Designing a nanobody against TnpV

The target is TnpV, a protein from Bacillaceae, and the sequence used may be a single domain of it.

Target sequence: MKNTLTYFKNKKGQLIPEIQTSNDPKYARPLGKWGKMALKYLQETNPIRFMELQMNGTLQEKMHKINDQAADKFLLIFDQLVEKDPAPITEDVLVKTRHLNHLKLQAEEFVRNEIYESLASQIPNDPY

Starting nanobody: EVQLLESGGGLVQPGGSLRLSCAASGRTSVALAMGWFRQAPGKGREFVATIHLYFDITYYGDSVKGRFTISRDNSKNTAYLQMNSLRAEDTAVYYCAASKRAHGTVRPPEDYAYWGQGTQVTVSS

Predicted structure:
Amino acid sequence: MKNTLTYFKNKKGQLIPEIQTSNDPKYARPLGKWGKMALKYLQETNPIRFMELQMNGTLQEKMHKINDQAADKFLLIFDQLVEKDPAPITEDVLVKTRHLNHLKLQAEEFVRNEIYESLASQIPNDPY
Amino acid sequence: EVQLLESGGGLVQPGGSLRLSCAASGRTSVALAMGWFRQAPGKGREFVATIHLYFDITYYGDSVKGRFTISRDNSKNTAYLQMNSLRAEDTAVYYCAASKRAHGTVRPPEDYAYWGQGTQVTVSS
């Protein structure tokens, strides 16, 4: 992980700080891990699009929307995975924890890929 | 089976604070979430807060956001509800609940399989 502030390095190597606060009270809260992941990916893979969203004032809203949708989706996928492949009913905490950790990683990978695919679909063919 | 025992209710003045506890016993490993609901006289059960027992992710009802904090002590199988800045409309019987499922941000009472007996919280001048 980086420093306490999230920064993006532009094409010239300059660090551009992530928008951590918003004038809209709805988005005054910090981004969660999914939103930070999305922001980093956008900054690294499409800095032109990042700047467009920042300049037109929609970056914070878009990143928070992605973050909240991803967090909800993660729990949905995790519960679906648990339902399909239940943890063993056992008193051995390590067996249960290991199983749930595996399902957690599967749910995380699913959501991460969904975020990246969504952002990538806007990059190669839509520089504006 | 999971048994839930609430404590910490009582009478408090507006603006005051209370901390509720819910101790879980029995086959606690079947639960994925613990939470709090409340029921004022003549009303249905209102969602207050829930915590995912594996990820520690928390959710709050709109009426309590910023004033209430749910937490837990893993070593004691206990969930806590810290209630600050209490108002008269917070007066209710508070129920601890546990669920085998934790998906979604807010879950209806019927998704919770285990319930405590309830503890009265009264906010009055």

The site takes in helical target residues from Asp72 to Val82 and from Val93 to Lys104, the loop from Ala87 to Glu91, and Lys33. Numbering is sequential along each chain rather than by an antibody scheme. All structures here are models, and every binding effect is predicted from them, not measured.

Mutations are always in the nanobody, whose binding loops are CDR1, CDR2 and CDR3. Each mutant is built on the current lead, compared with it, and replaces it only if predicted to be better. The first lead is the starting nanobody, which has no reliably modelled position on the target.

What does Tyr54Gln+Tyr59Gly do in CDR2?

Result: Computed binding goes down. Two aromatic side chains are removed, but neither design docks convincingly, so no contact can account for the difference.

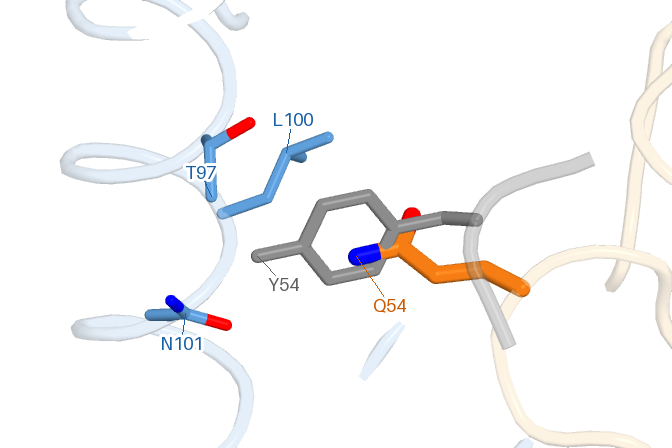
Tyr54Gln with target Thr97, Leu100 and Asn101; close-ups show old side chains in gray, new ones in orange and target residues in blue. In every panel, a dashed line is a polar contact in that particular model; the discussion ignores those that don't recur across predictions.

How does Ser29Met+Ile57Gly, in CDR1 and CDR2, compare?

Result: This mutant is predicted to bind more tightly and becomes the current lead. It settles into a defined pose, yet neither new residue touches the target consistently, so direct contacts do not explain the gain.

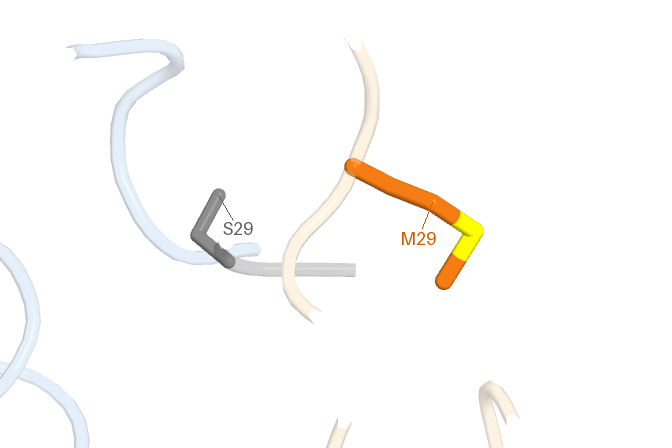
Ser29Met, with the old binder overlaid on the new pose and no target residue near enough to draw.

What follows from His52Tyr+His103Arg+Pro108Asn?

Result: The combination is predicted to weaken binding, and the pose becomes uncertain. In the lead, His52 rests on target Leu75. His103, in CDR3, lies against target Leu75 and Leu76 and hydrogen-bonds to Asp72 and, through the backbone, Asp79. Pro108 makes no lasting contact, though proline can restrain a loop.

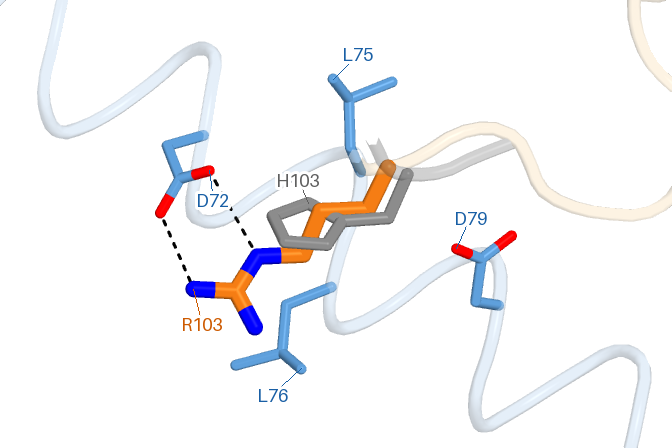
His103Arg with target Asp72, Leu75, Leu76 and Asp79.

How does Arg27Lys+Tyr54Asp+Phe55Val fare?

Result: Computed binding falls sharply, with no reliable pose. Arg27 only grazed target Ile89, but Tyr54 covered target Leu100, and Phe55 lay against Phe74, Leu75, Phe78 and Lys104. Bringing a carboxylate to this largely nonpolar patch may be costly.

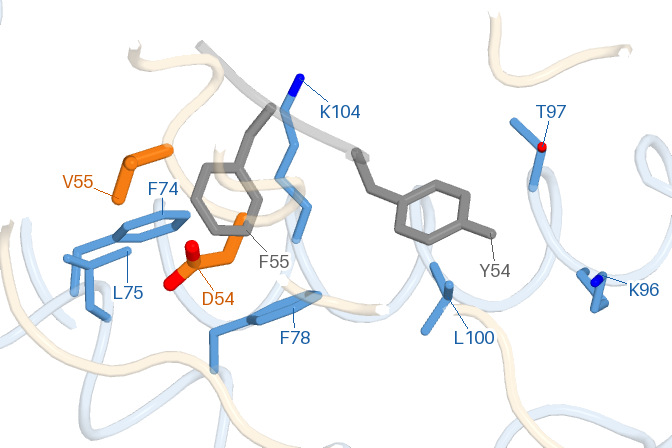
Tyr54Asp and Phe55Val, overlaid on the earlier pose, with target residues including Phe74, Leu75, Phe78 and Leu100.

What is the effect of His52Lys+Phe55Ser+Tyr59Val?

Result: The mutant is predicted to bind far more weakly and cannot be placed with confidence. All three original residues touched target Leu75, Tyr59 only lightly. Charged lysine and polar serine are plausibly poor partners for that leucine.

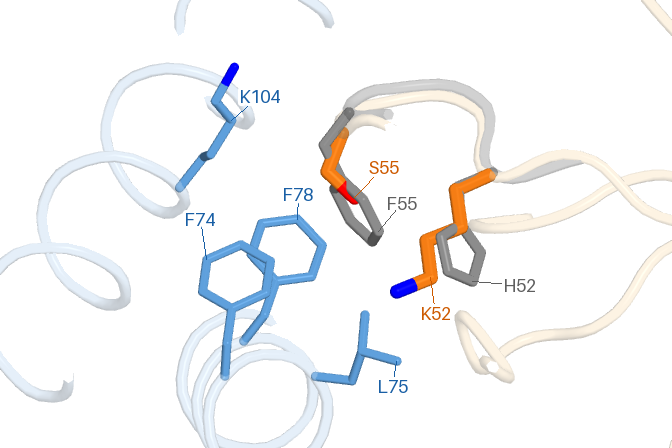
Phe55Ser and His52Lys, overlaid on the earlier pose, with target Phe74, Leu75, Phe78 and Lys104.

What happens with Leu32Tyr+Ala102Gly?

Result: The pair is predicted to be very damaging, and the docking is no longer clear. Leu32, in CDR1, nestled against target Phe78, Val82 and Leu100, where tyrosine may be too bulky. Ala102 made a backbone hydrogen bond to target Asp79, which a more flexible glycine might hold less steadily.

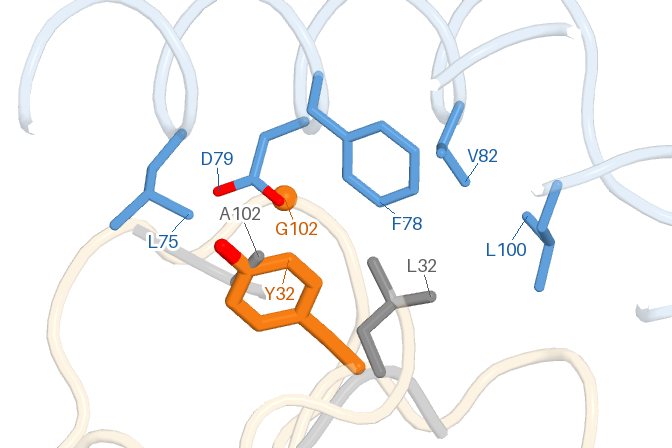
Leu32Tyr and Ala102Gly, overlaid on the earlier pose, with target Leu75, Phe78, Asp79, Val82 and Leu100.

What about Gly26His+Ala102Asn?

Result: Computed binding drops steeply, leaving no dependable pose. Gly26 had no regular target contact, whereas Ala102 bonded to target Asp79. Both replacements tried at 102 fare badly, hinting that alanine suits the loop, though neither is tested alone.

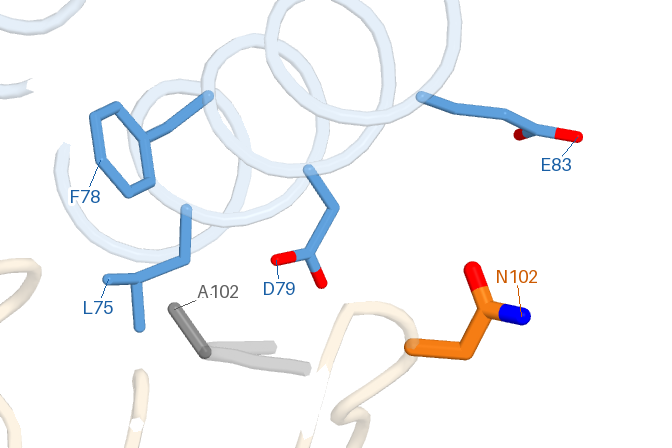
Ala102Asn, overlaid on the earlier pose, with target Leu75, Phe78, Asp79 and Glu83.

What does His52Tyr+Phe55Ala+His103Arg do?

Result: It is predicted to bind much more tightly and becomes the current lead. Tyr52 keeps the contact with target Leu75, while Ala55 retains only the one with Phe74. Arg103 lies along target Leu75, Leu76 and Asp79, without the histidine's hydrogen bonds. CDR1 also engages, gaining backbone hydrogen bonds from Gly26 to target Lys96 and from Arg27 to target Thr90.

His52Tyr and His103Arg were unfavorable earlier, alongside Pro108Asn and with Phe55 in place. Trimming residue 55 may let the nanobody seat differently, but keeping Pro108 could matter too.

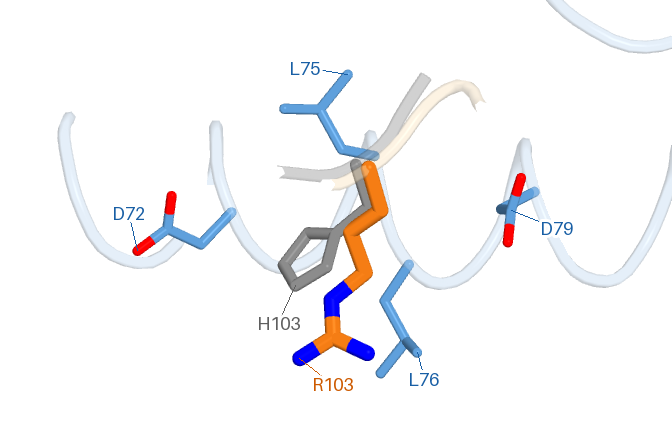
His103Arg with target Asp72, Leu75, Leu76 and Asp79.

How does Arg27Lys+Leu32Phe+Tyr54Phe compare?

Result: These mutations are predicted to weaken binding greatly, and no clear pose emerges. Arg27 lay along target Ile89, Thr90 and Glu91, and Leu32 against Phe78, Val82 and Leu100. Tyr54 touched target Phe78, Leu100 and Asn101 and hydrogen-bonded to Thr97. Phenylalanine lacks the hydroxyl at 54 and adds bulk at 32, and either could contribute.

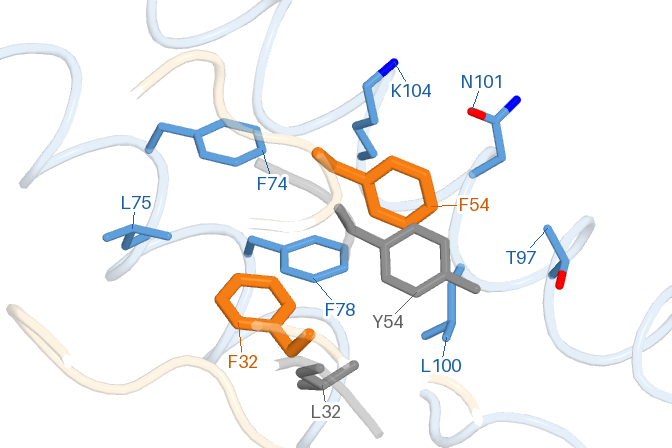
Tyr54Phe and Leu32Phe with target residues including Phe78, Thr97, Leu100 and Asn101.

What comes of Leu32Tyr+Tyr54Phe+Arg103Lys?

Result: Computed binding goes far down, and the placement is unreliable. Again a ring replaces Leu32 beside target Phe78, and residue 54 loses its hydroxyl. Lysine keeps the charge at 103 but lacks the flat guanidinium group, so it may fit target Leu75, Leu76 and Asp79 less well.

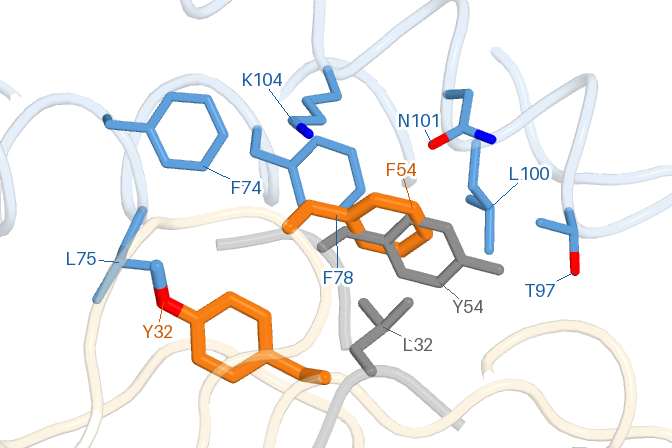
Tyr54Phe and Leu32Tyr with target residues including Phe78, Thr97, Leu100 and Asn101.

What is the effect of Met29Trp+Tyr52Leu+Ala55Met?

Result: The mutant is predicted to bind much more weakly, although it still docks. Leu52 keeps the contact with target Leu75, Met55 reaches Phe78 as well as Phe74, and Arg103 gains a salt bridge to target Asp72 and a backbone hydrogen bond to Asp79.

In CDR1, Trp29 leans on target Ile89 and Lys96, but the backbone hydrogen bonds from residues 26 and 29 to Lys96 disappear. Arg27 also loses its bond to target Thr90 and its contact with Ile89. Losing these anchors may outweigh the added packing.

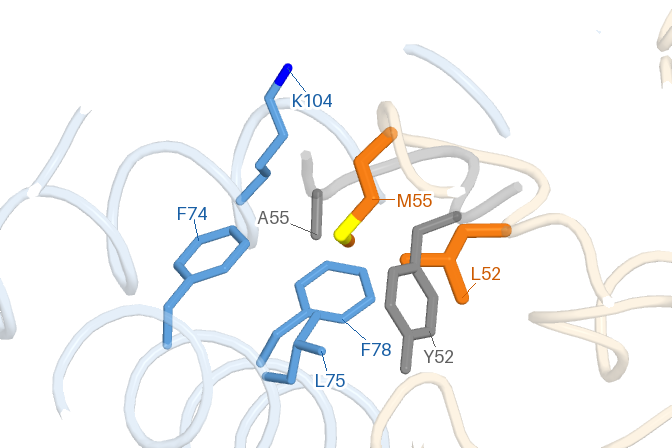
Ala55Met and Tyr52Leu with target Phe74, Leu75, Phe78 and Lys104.

How does Asp56Tyr+Arg103Ile fare?

Result: A large loss of binding is predicted, with no trustworthy pose. Asp56 sat against target Lys33, and Arg103 reached Asp79 across Leu75 and Leu76. Each mutation removes a charge opposite to its target neighbor's, a possible cause.

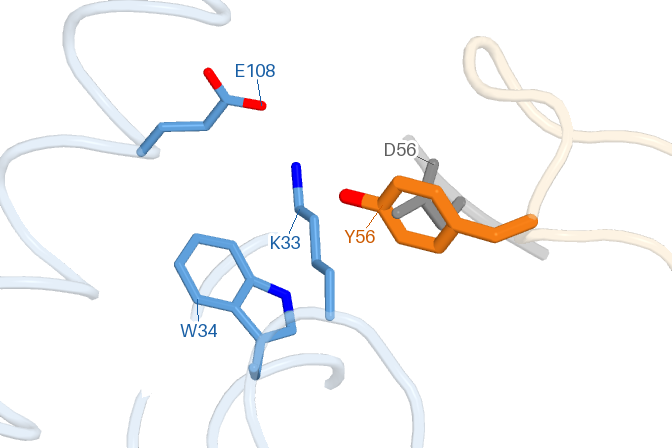
Asp56Tyr, overlaid on the earlier pose, with target Lys33, Trp34 and Glu108.

What follows from Tyr54Phe+Ala55Val+Glu110Asp?

Result: The set is predicted to be highly damaging, and the pose is left in doubt. Residue 54 can no longer offer a hydroxyl to target Thr97, and branched valine may fit less well than alanine beside target Phe74. Glu110, in CDR3, had no persistent contact.

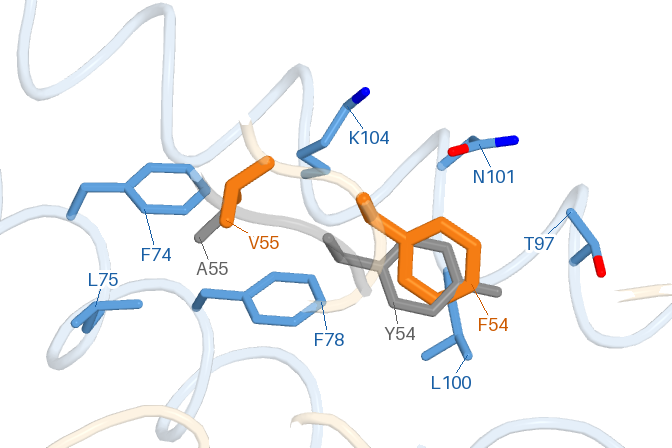
Tyr54Phe and Ala55Val with target residues including Phe74, Phe78, Thr97 and Leu100.

What happens with Met29Glu+Leu32Trp?

Result: Computed binding declines steeply, without a convincing pose. Met29 bonded to target Lys96 through the backbone, so a glutamate side chain need not help there. Tryptophan may overfill the space Leu32 occupied among target Phe78, Val82 and Leu100.

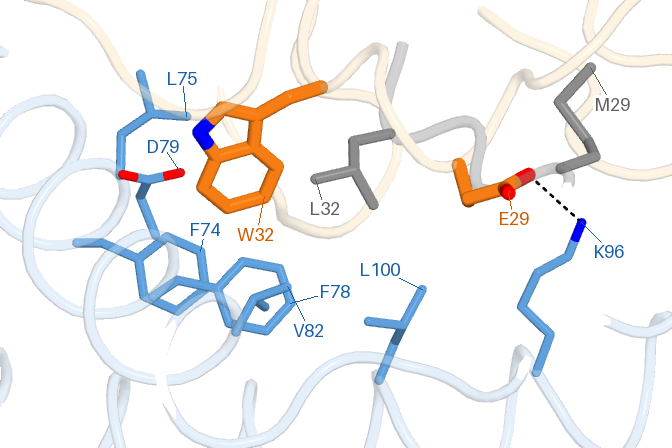
Leu32Trp and Met29Glu with target residues including Phe78, Val82, Lys96 and Leu100.

What does Val30Phe+Leu32Met+Arg103Trp do?

Result: This mutant is predicted to bind far more weakly and finds no settled position. Val30 only brushed target Ala87 and Leu100, and tryptophan removes the positive charge beside target Asp79. Even methionine at 32 appears in a poor mutant, so leucine's shape may matter beyond its size.

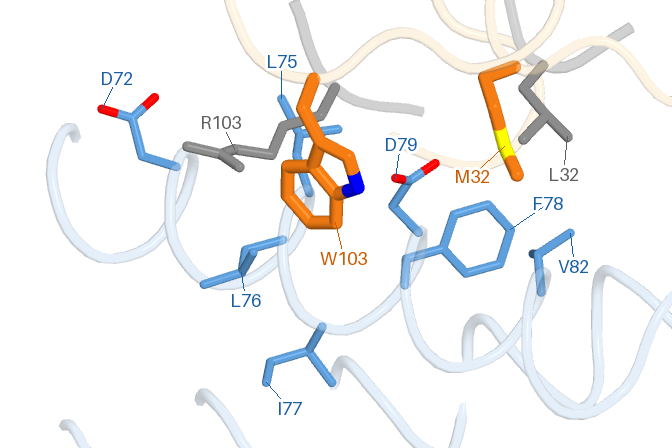
Arg103Trp and Leu32Met, overlaid on the earlier pose, with target residues including Asp72, Leu75, Phe78 and Asp79.

How does Thr28Lys+Arg107Tyr compare?

Result: The pair is predicted to strengthen binding and becomes the current lead. Lys28, like the threonine, just grazes target Ile89 and Lys96, and neither residue at 107 holds a contact. Instead, Arg103 gains a salt bridge to target Asp72 and a backbone hydrogen bond to Asp79. Some packing is lost, that of Ala102 on target Phe78 and of both residues on Asp79. The benefit is probably indirect, and this time the Arg103 bonds come with the CDR1 anchors intact.

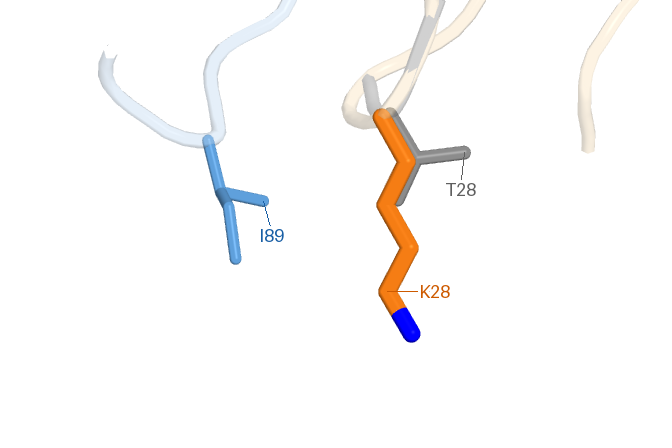
Thr28Lys with target Ile89.

This mutant is the best design overall, with a confidently modelled interface and much tighter predicted binding than the start. It carries Thr28Lys+Ser29Met+His52Tyr+Phe55Ala+Ile57Gly+His103Arg+Arg107Tyr.

Final nanobody: EVQLLESGGGLVQPGGSLRLSCAASGRKMVALAMGWFRQAPGKGREFVATIYLYADGTYYGDSVKGRFTISRDNSKNTAYLQMNSLRAEDTAVYYCAASKRARGTVYPPEDYAYWGQGTQVTVSS

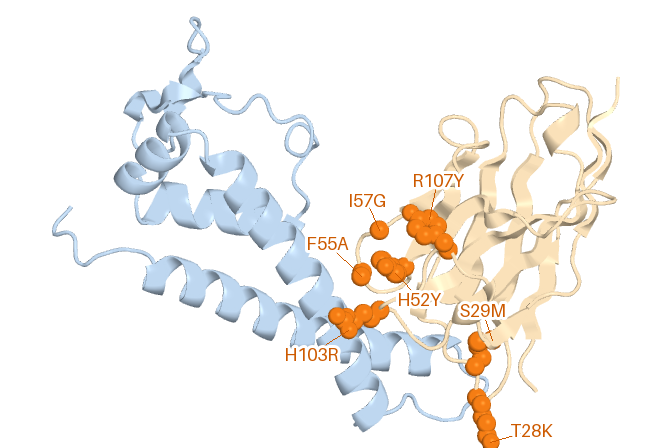
The final complex, with the target in pale blue, the binder in pale orange and side chains that differ from the start as orange spheres.

What does TnpV want from a binder? Since mutations always came in groups, preferences at single positions are inferences. The predictions favor nonpolar cover for the target's helical face: leucine at 32 against Phe78, Val82 and Leu100, tyrosine at 52 on Leu75, tyrosine at 54 on Phe78, Leu100 and Asn101, and alanine at 55 beside Phe74.

Around that core, they favor arginine at 103, long enough to cross target Leu75 and Leu76 and pair with Asp72, and alanine at 102, bonded through the backbone to Asp79. CDR1 residues 26, 27 and 29 supply backbone hydrogen bonds to target Lys96, with Arg27 also bonding to Thr90. In the framework, Asn74 and Asn77 meet target Thr97 and Val93, respectively, but were never varied.

The predictions argue against aromatic rings at 32, replacing Tyr54 or Arg103, enlarging Ala55, and extra packing that comes at the expense of the CDR1 hydrogen bonds.